# Reading mutations in a minibinder against a MarR regulator

The target is a MarR family transcriptional regulator from Actinomycetes: MGIVTALVRSTFLVNAVYSESAREHGITMPQGQLLCVLMGRPYGMTELGAVLRLAKSSLTGLVDRTERNGLVRREPDPRDTRAVLVALTPEGKRLAGEFYAETCRRIEQLPAGLDAADRDRLADLLGRVVTDNEVPPVFLDR

The starting minibinder is: SPEEDAKEHLKKALQFLAIAKLVLPTKKEKEQALGVFKNYYPDMLPEELFKEVAKEFEEFVKE

Predicted complex (target, then binder):
């Protein structure tokens, strides 16, 4: 298997883990991504759209549904009272933490067929690729 | 606009399916990719467009 196929198939593999974990926590995959981003801090709608790579109407719908589920809330930005921040509720923080921990645990199991040296080398090489391509650290960063 | 947003996400959905067709050889991988699509794109696409892409995806899985 060449490097292109290995990288591309790996994205499908990781996405399947993420999707299954989200479903088992009673959330959609985009909701899971939203919750994980907000674990770090509250975000404005424009910044969330950029981080999640979502168009404005899709993001608004996602935030509305997630707020309706009691996991996030909109609050005024103290730096600009005309702006809105999206933040986790206490239940959102609890669910995000559980979802994140379980998803990380499952992803960590994917290379179980590799010995420790090969896993460490794989992580180092992939880490260099990610860093060289300037991928934002706001996602599942270990 | 909502229509322009839907077109953008449709392009991404069709790209996701096209890449899956090129690189996923096993039915298990195809089924997992369909599951990811169904868990992600209902939030991103109007229902009619989602159903159209989902139908094509399901046909791919059956191949």
């Amino acid at each position: 298997m060449g490097i292109v196929t290995a990288l591309v198939r790996s994205t499908f593999l990781v996405n399947a883990v993420y999707s299954e974990s989200a479903r088992e926590h009673g959330i959609t995959m985009p909701q899971g991504q939203l919750l994980c981003v907000l674990m770090g801090r509250p975000y404005g709608m424009t910044e969330l759209g950029a981080v999640l790579r979502l168009a404005k109407s899709s993001l608004t719908g996602l935030v509305d549904r997630t707020e309706r589920n009691g996991l996030v809330r909109r609050e005024p930005d103290p730096r600009d009272t005309r702006a809105v921040l999206v933040a986790l509720t206490p239940e959102g923080k609890r669910l995000a933490g559980e979802f994140y921990a379980e998803t990380c645990r499952r992803i960590e199991q994917l290379p179980a067929g590799l010995d420790a040296a090969d896993r460490d080398r794989l992580a180092d090489l992939l880490g260099r690729v990610v860093t060289d391509n300037e991928v934002p650290p706001v996602f599942l960063d270990r | 606009s909502p229509e322009e947003d839907a077109k953008e996400h449709l392009k991404k959905a069709l790209q996701f399916l096209a890449i899956a067709k090129l690189v996923l050889p096993t039915k298990k991988e195809k089924e997992q990719a369909l599951g990811v699509f169904k868990n992600y794109y209902p939030d991103m696409l109007p229902e009619e467009l989602f159903k159209e892409v989902a139908k094509e995806f399901e046909e791919f899985v059956k191949e």

Every structure and outcome here is a computed prediction, and none comes from an experiment.

## Glutamate in place of Pro2, asparagine in place of His9

Problem: In the binder's first helix, Pro2 grazes target Ser57, while His9 rests on target Leu54 and Ala55 and hydrogen-bonds to Ser58 and the Ala55 backbone. May I ask whether these mutations are bad news for predicted binding?

Solution: No, they are very good news, and this mutant becomes the incumbent, the design to beat. Glu2 still only grazes the target, and Asn9 keeps just the Ser58 bond. Binder Val36 gains contact with target Ser19. A compact amide may suit this polar spot, but the contacts do not explain so large a gain, and neither mutation can take sole credit.

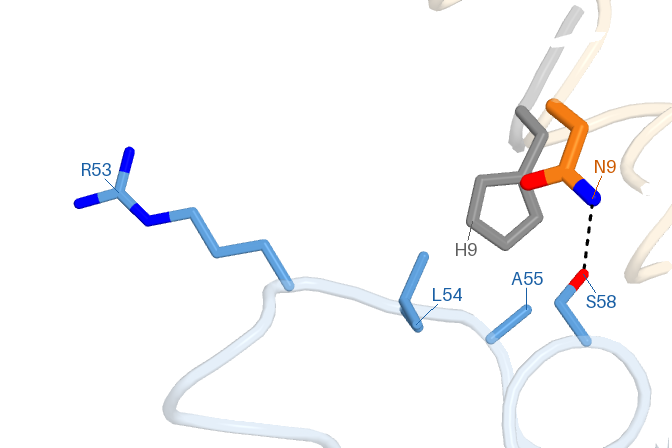
Asparagine in place of His9 near target Leu54, Ala55 and Ser58, with the old side chain gray, the new one orange and target residues blue. These views use one predicted model apiece and draw its polar contacts as dashes; the discussion ignores those that don't recur across predictions.

## Glutamate in place of Asp5, serine in place of Asn39

Problem: Binder Asp5 lies against target Ala55 and Ser57, hydrogen-bonding to the latter's side chain and backbone. Asn39, in the second helix, packs against target Thr28 and Met29 and bonds to Ser19 and the backbones of Ser19 and Met29. Is this mutant predicted to bind better, worse or the same as the incumbent?

Solution: Much worse. Glu5 loses the Ser57 backbone bond, and Ser39 retains only the Met29 backbone bond. Binder Lys12 also releases target Arg53, though binder Asp43 gains a bond to target Thr28. Serine is probably too short to bridge what asparagine does, but either mutation could contribute.

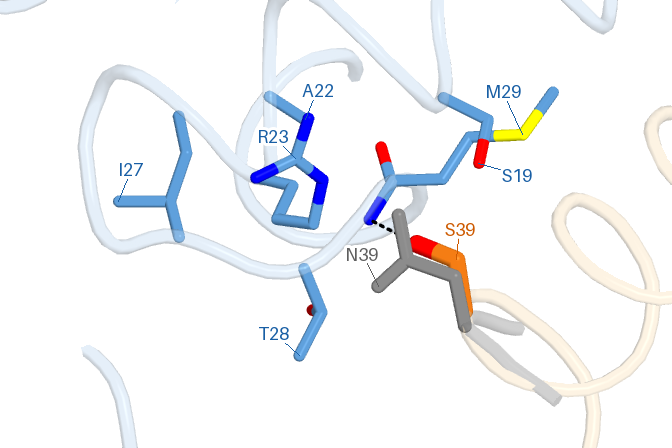
Serine in place of Asn39 near target Ser19, Thr28 and Met29.

## Arginine in place of Glu29

Problem: Glu29, in the binder's second helix, forms a salt bridge with target Arg9. Would you rate arginine here as positive, negative or null for predicted affinity?

Solution: Strongly negative, most likely. The bridge disappears, and Arg29 merely brushes target Leu13. This lone mutation puts a positive charge near another, so the loss plausibly reflects the broken pairing and perhaps repulsion.

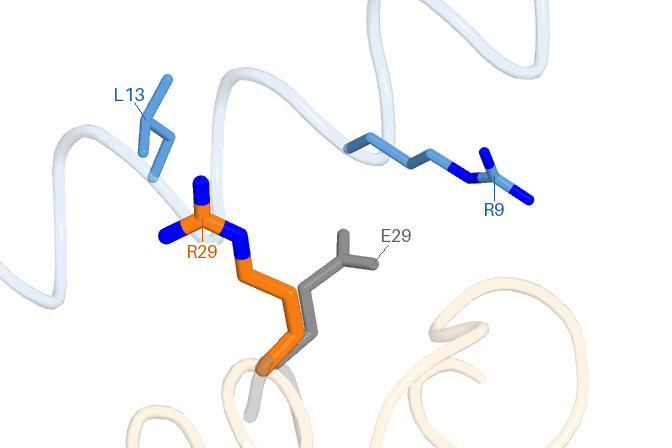
Arginine in place of Glu29 near target Arg9 and Leu13.

## Histidine in place of Asn9, isoleucine in place of Asn39

Problem: Binder Asn9 hydrogen-bonds to target Ser58, and Asn39 links target Ser19 and Met29. How is predicted binding affected by the His9/Ile39 pair?

Solution: Very negatively. The mutant has no reliable bound arrangement. Histidine allowed one in the starting design, so suspicion leans toward Ile39, whose side chain cannot form hydrogen bonds. The pair does not isolate that effect.

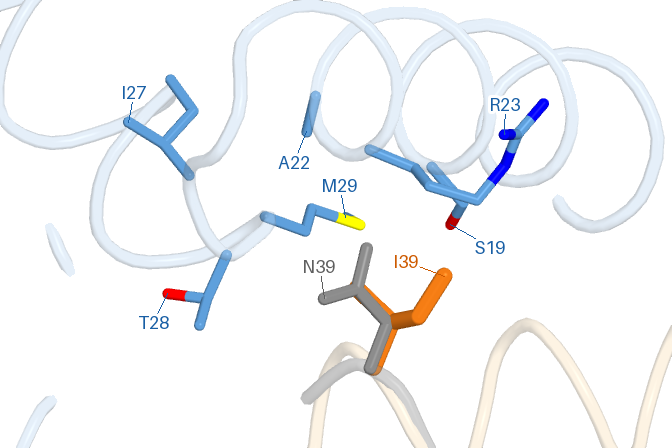
Isoleucine in place of Asn39 near target Ser19, Thr28 and Met29.

## Aspartate in place of Pro25, serine in place of Gly35, valine in place of Tyr40

Problem: Pro25, in the loop after the binder's first helix, leans on target Arg9. In the second helix, Gly35 skims target Ser19, and Tyr40 covers target Met29 and Pro30. Would you classify this mutant as affinity-enhancing, affinity-reducing or neutral in the prediction?

Solution: Affinity-reducing. Asp25 gains a salt bridge to target Arg9, and Ser35 a hydrogen bond to target Arg23. Val40 keeps tyrosine's partners, but binder Met44 leaves target Pro30 and Leu54. Lost nonpolar packing may outweigh the new polar contacts.

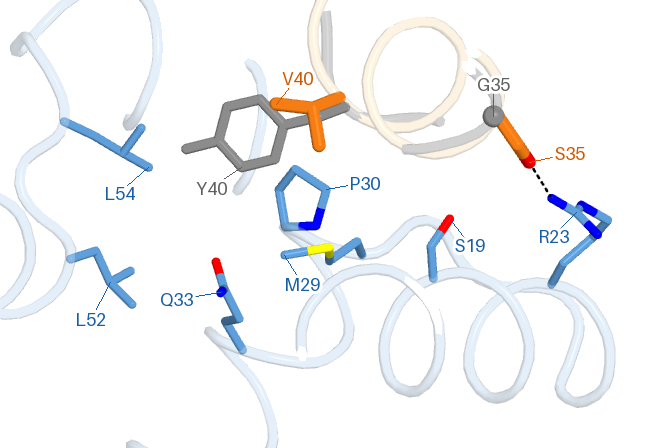
Valine in place of Tyr40 and serine in place of Gly35, with target Ser19, Arg23, Met29 and Pro30.

## Tyrosine in place of Phe16, glutamate in place of Ile19, methionine in place of Leu24

Problem: Binder Phe16 and Ile19, in the first helix, and Leu24, in the loop, all press against target Phe12. If you don't mind my asking, are these mutations bad news for predicted binding?

Solution: Yes, very bad news. No dependable pose emerges. A charge and a hydroxyl may be costly to bury in this greasy cluster, although the mutations cannot be judged separately.

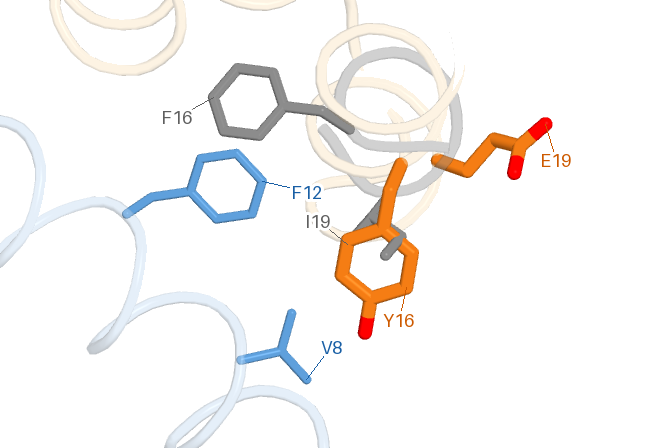
Glutamate in place of Ile19 and tyrosine in place of Phe16, overlaid on the incumbent's pose near target Val8 and Phe12.

## Methionine in place of Asp5, tyrosine in place of Ala20

Problem: Binder Asp5 hydrogen-bonds to target Ser57, and Ala20, in the first helix, sits against target Phe12. Can you tell me whether the Met5/Tyr20 mutant is expected to bind better, worse or the same?

Solution: Far worse, with no convincing placement on the target. Methionine cannot reproduce aspartate's hydrogen bonds, and tyrosine may overfill the space of a methyl group. Either could be responsible.

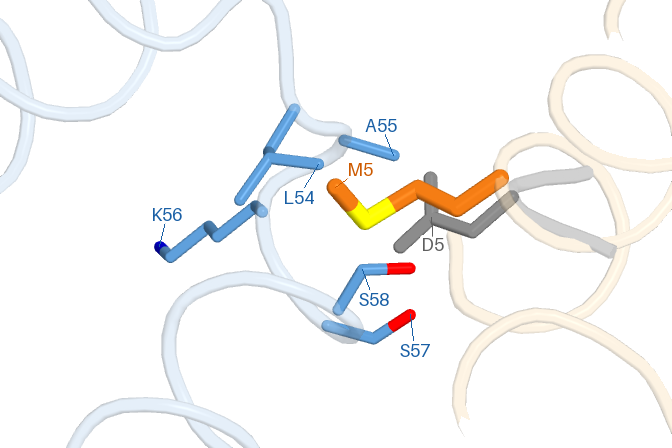
Methionine in place of Asp5, overlaid on the incumbent's pose near target Ala55, Ser57 and Ser58.

## Glutamine in place of Leu24, tryptophan in place of Met44

Problem: Binder Leu24 touches target Phe12, while Met44, in the second helix, lies on target Pro30 and Leu54. Do you rate Gln24 with Trp44 as positive, negative or null for computed affinity?

Solution: Heavily negative, most likely. The bound geometry becomes uncertain. Glutamine brings polarity beside an aromatic ring, and rigid tryptophan may not fit where flexible methionine does.

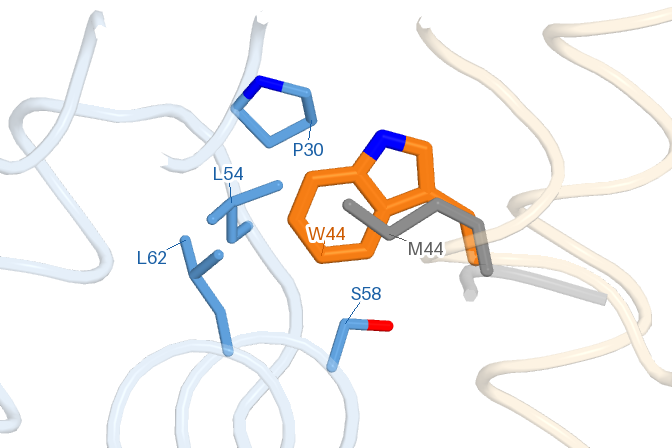
Tryptophan in place of Met44 near target Pro30 and Leu54.

## Glutamate in place of Asp5, aspartate in place of Lys12, alanine in place of Gln32

Problem: Binder Asp5 holds target Ser57. Lys12, in the first helix, hydrogen-bonds to the backbone of target Arg53, and Gln32, in the second, rests on target Ala16. How do these mutations affect modelled binding?

Solution: Very negatively. Glu5 preserves aspartate's contacts this time, but Asp12 has no lasting partner and Ala32 hardly reaches target Ala16. Binder Asp43 gains a bond to target Thr28. The losses at binder positions 12 and 32 seem the likelier causes, since aspartate cannot donate lysine's hydrogen bond and alanine covers little surface.

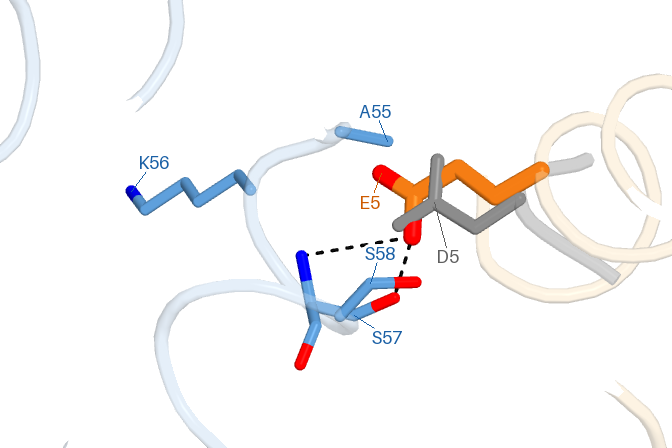
Glutamate in place of Asp5 near target Ala55 and Ser57.

## Isoleucine in place of Glu2, glutamate in place of Met44

Problem: Binder Glu2 grazes target Ser57, and Met44 packs against target Pro30 and Leu54. Is the Ile2/Glu44 mutant best classed as enhancing, reducing or neutral for predicted affinity?

Solution: Sharply affinity-reducing. Ile2 makes no persistent contact. Glu44 trades its packing for a hydrogen bond to target Ser58 and a salt bridge to target Arg65. These may not repay uncovering a nonpolar patch, though Ile2 could share the blame.

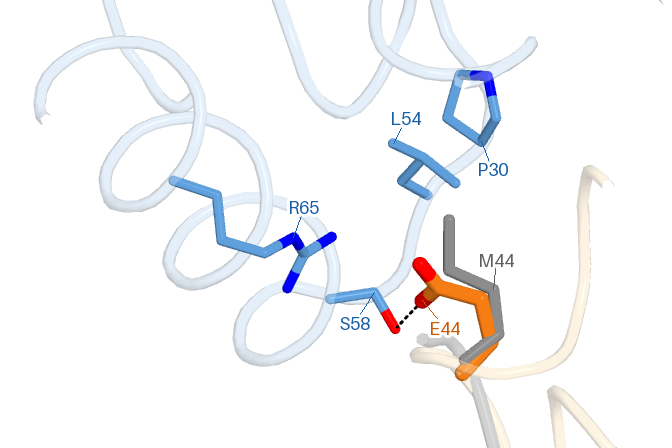
Glutamate in place of Met44 near target Pro30, Leu54, Ser58 and Arg65.

## Glutamate in place of Ala33

Problem: Ala33, in the binder's second helix, sits against target Phe12. May I ask whether glutamate here is bad news for expected binding?

Solution: Yes, very bad news. This mutation alone leaves no trustworthy pose. Glutamate is both larger and charged, and probably finds neither room nor a partner beside the ring.

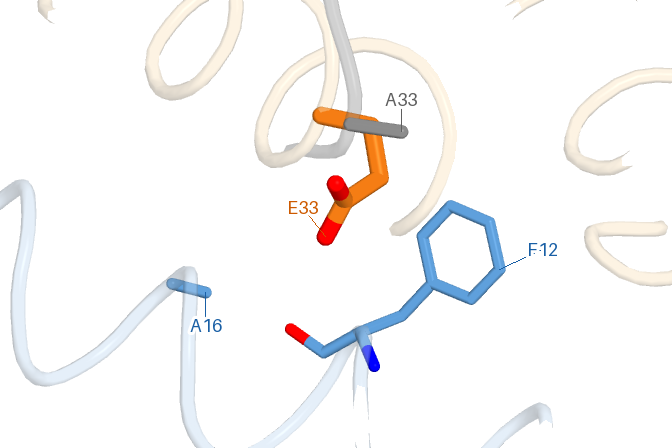
Glutamate in place of Ala33 near target Phe12 and Ala16.

## Methionine in place of Lys12, aspartate in place of Glu29

Problem: Binder Lys12 bonds to the backbone of target Arg53, and Glu29 pairs with target Arg9. Is the Met12/Asp29 mutant predicted to be better, worse or the same as the incumbent?

Solution: Much worse. Neither new residue holds on to the target, although binder Asp43 picks up target Thr28 and Pro30. Methionine lacks lysine's amino group, and aspartate keeps the charge but apparently lacks the reach.

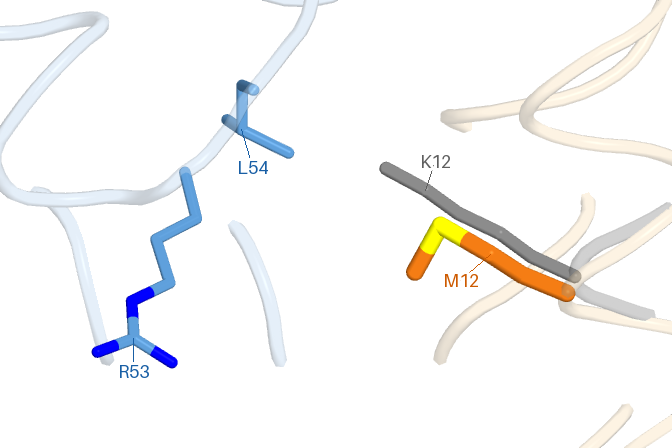
Methionine in place of Lys12 near target Arg53 and Leu54.

## Serine in place of Ala20

Problem: The methyl group of binder Ala20 meets target Phe12. How would you rate serine here for predicted affinity: positive, negative or null?

Solution: Strongly negative, most likely. One added hydroxyl is enough to leave the pose unresolved. Together with the Tyr20 mutant, this suggests a tight spot that wants something both small and nonpolar.

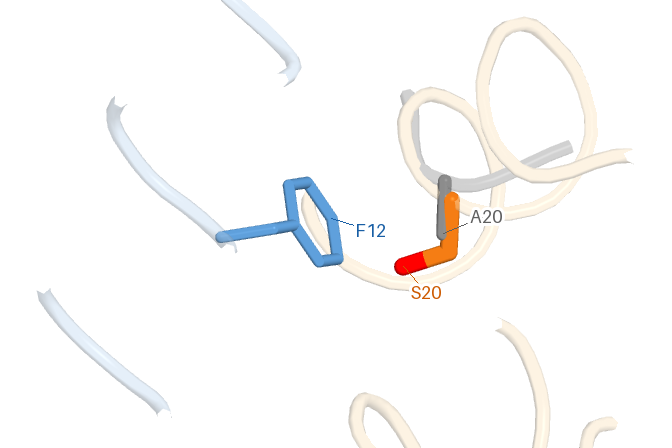
Serine in place of Ala20 beside target Phe12.

## Glutamine in place of Glu2, arginine in place of Ile19, isoleucine in place of Val23

Problem: Binder Glu2 skims target Ser57, and Ile19 touches target Phe12. Val23, ending the first helix, packs against target Val8, Arg9 and Phe12, and its backbone hydrogen-bonds to Arg9. How is computed binding affected by these mutations?

Solution: Very negatively. Gln2 and Arg19 keep their predecessors' contacts. Ile23 touches target Thr5, Val8 and Arg9, losing Phe12 and the backbone bond. As with Glu19, a charge beside the target's ring may be costly, but the cause is not isolated.

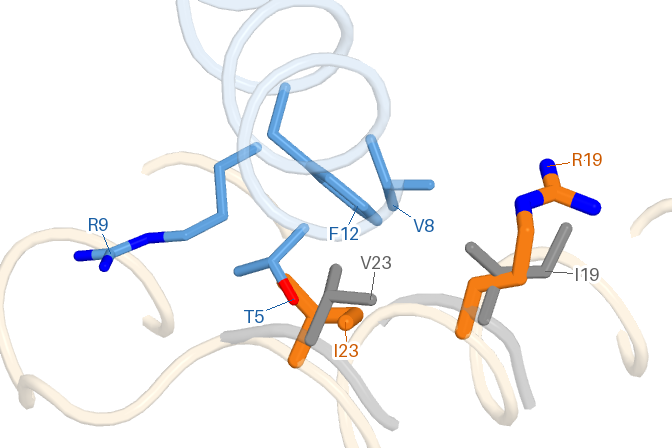
Isoleucine in place of Val23 and arginine in place of Ile19, with target Thr5, Val8, Arg9 and Phe12.

## Tyrosine in place of Val23

Problem: Binder Val23 contacts target Val8, Arg9 and Phe12. Would you classify the Tyr23 mutant as enhancing, reducing or neutral for modelled affinity?

Solution: Affinity-enhancing, and it becomes the incumbent. Tyr23 gives up target Arg9 and Phe12 to lie on Val4, Thr5 and Val8. Its ring reaches Val4, which Ile23 does not, and covering this further stretch of the target's helix probably explains the gain.

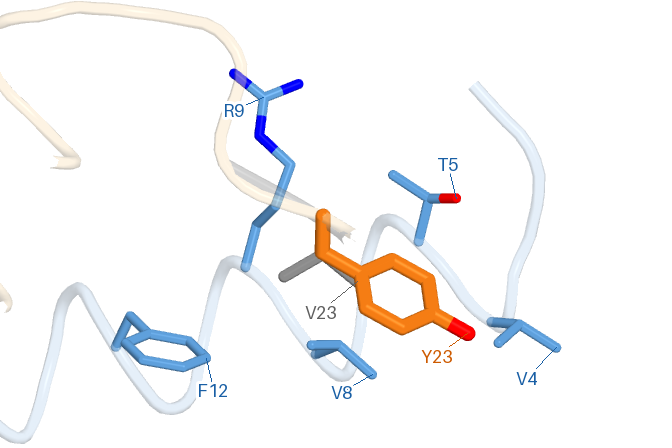
Tyrosine in place of Val23 near target Val4, Thr5, Val8, Arg9 and Phe12.

## Glutamate in place of Pro25, glutamate in place of Pro42, alanine in place of Leu49

Problem: Binder Pro25 leans on target Arg9. Pro42, in the second helix, and Leu49, in the third, make no sustained target contact. May I ask whether these mutations are bad news for predicted binding?

Solution: No, they are good news, and all three are carried forward. Glu25 keeps the packing against target Arg9 and adds a salt bridge, while Glu42 and Ala49 remain off the interface. The bridge is a plausible contributor, but Asp25 also makes one in a losing mutant, and the other mutations could act through the binder's fold.

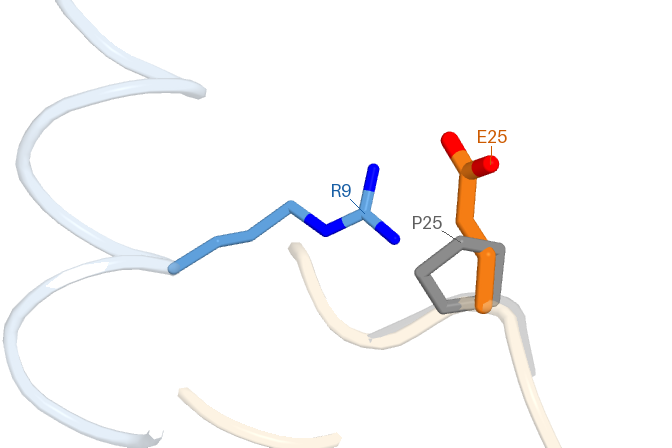
Glutamate in place of Pro25 beside target Arg9.

## The resulting design

This mutant is the best overall and is predicted to bind far better than the start, with a confidently modelled interface. It carries Glu2, Asn9, Tyr23, Glu25, Glu42 and Ala49.

Its sequence is: SEEEDAKENLKKALQFLAIAKLYLETKKEKEQALGVFKNYYEDMLPEEAFKEVAKEFEEFVKE

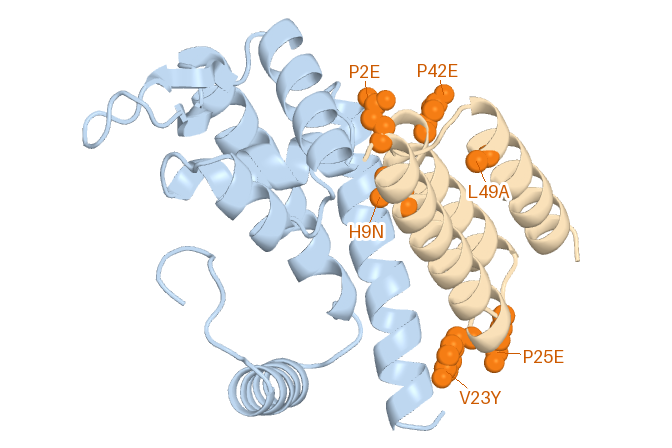
The whole final complex, with the target pale blue, the binder pale orange and side chains that differ from the start as orange spheres.

## What this target wants from a binder

The predictions favor a nonpolar enclosure for target Phe12, built from binder Phe16, Ile19, Ala20, Leu24 and Ala33. The alanines appear especially sensitive, since a single polar substitution at either is very costly. Nearby, they favor binder Tyr23 over target Val4, Thr5 and Val8, and acids long enough to engage target Arg9, namely Glu29 and, less certainly, Glu25.

The evidence elsewhere comes from combined mutations. It favors nonpolar cover from binder Tyr40 and Met44 over target Met29, Pro30 and Leu54. It also favors precisely placed hydrogen bonds: binder Asp5 to target Ser57, Asn9 to Ser58, Lys12 to the Arg53 backbone, and Asn39 to Ser19 and Met29. Binder Val36, against target Asn15, Ala16 and Ser19, and Asp43, paired with target Arg65, also contribute contacts but are never mutated.

The predictions argue against charges or hydroxyls around target Phe12, a positive charge facing target Arg9, shortening side chains that only just reach their partners, and trading nonpolar packing for new polar contacts.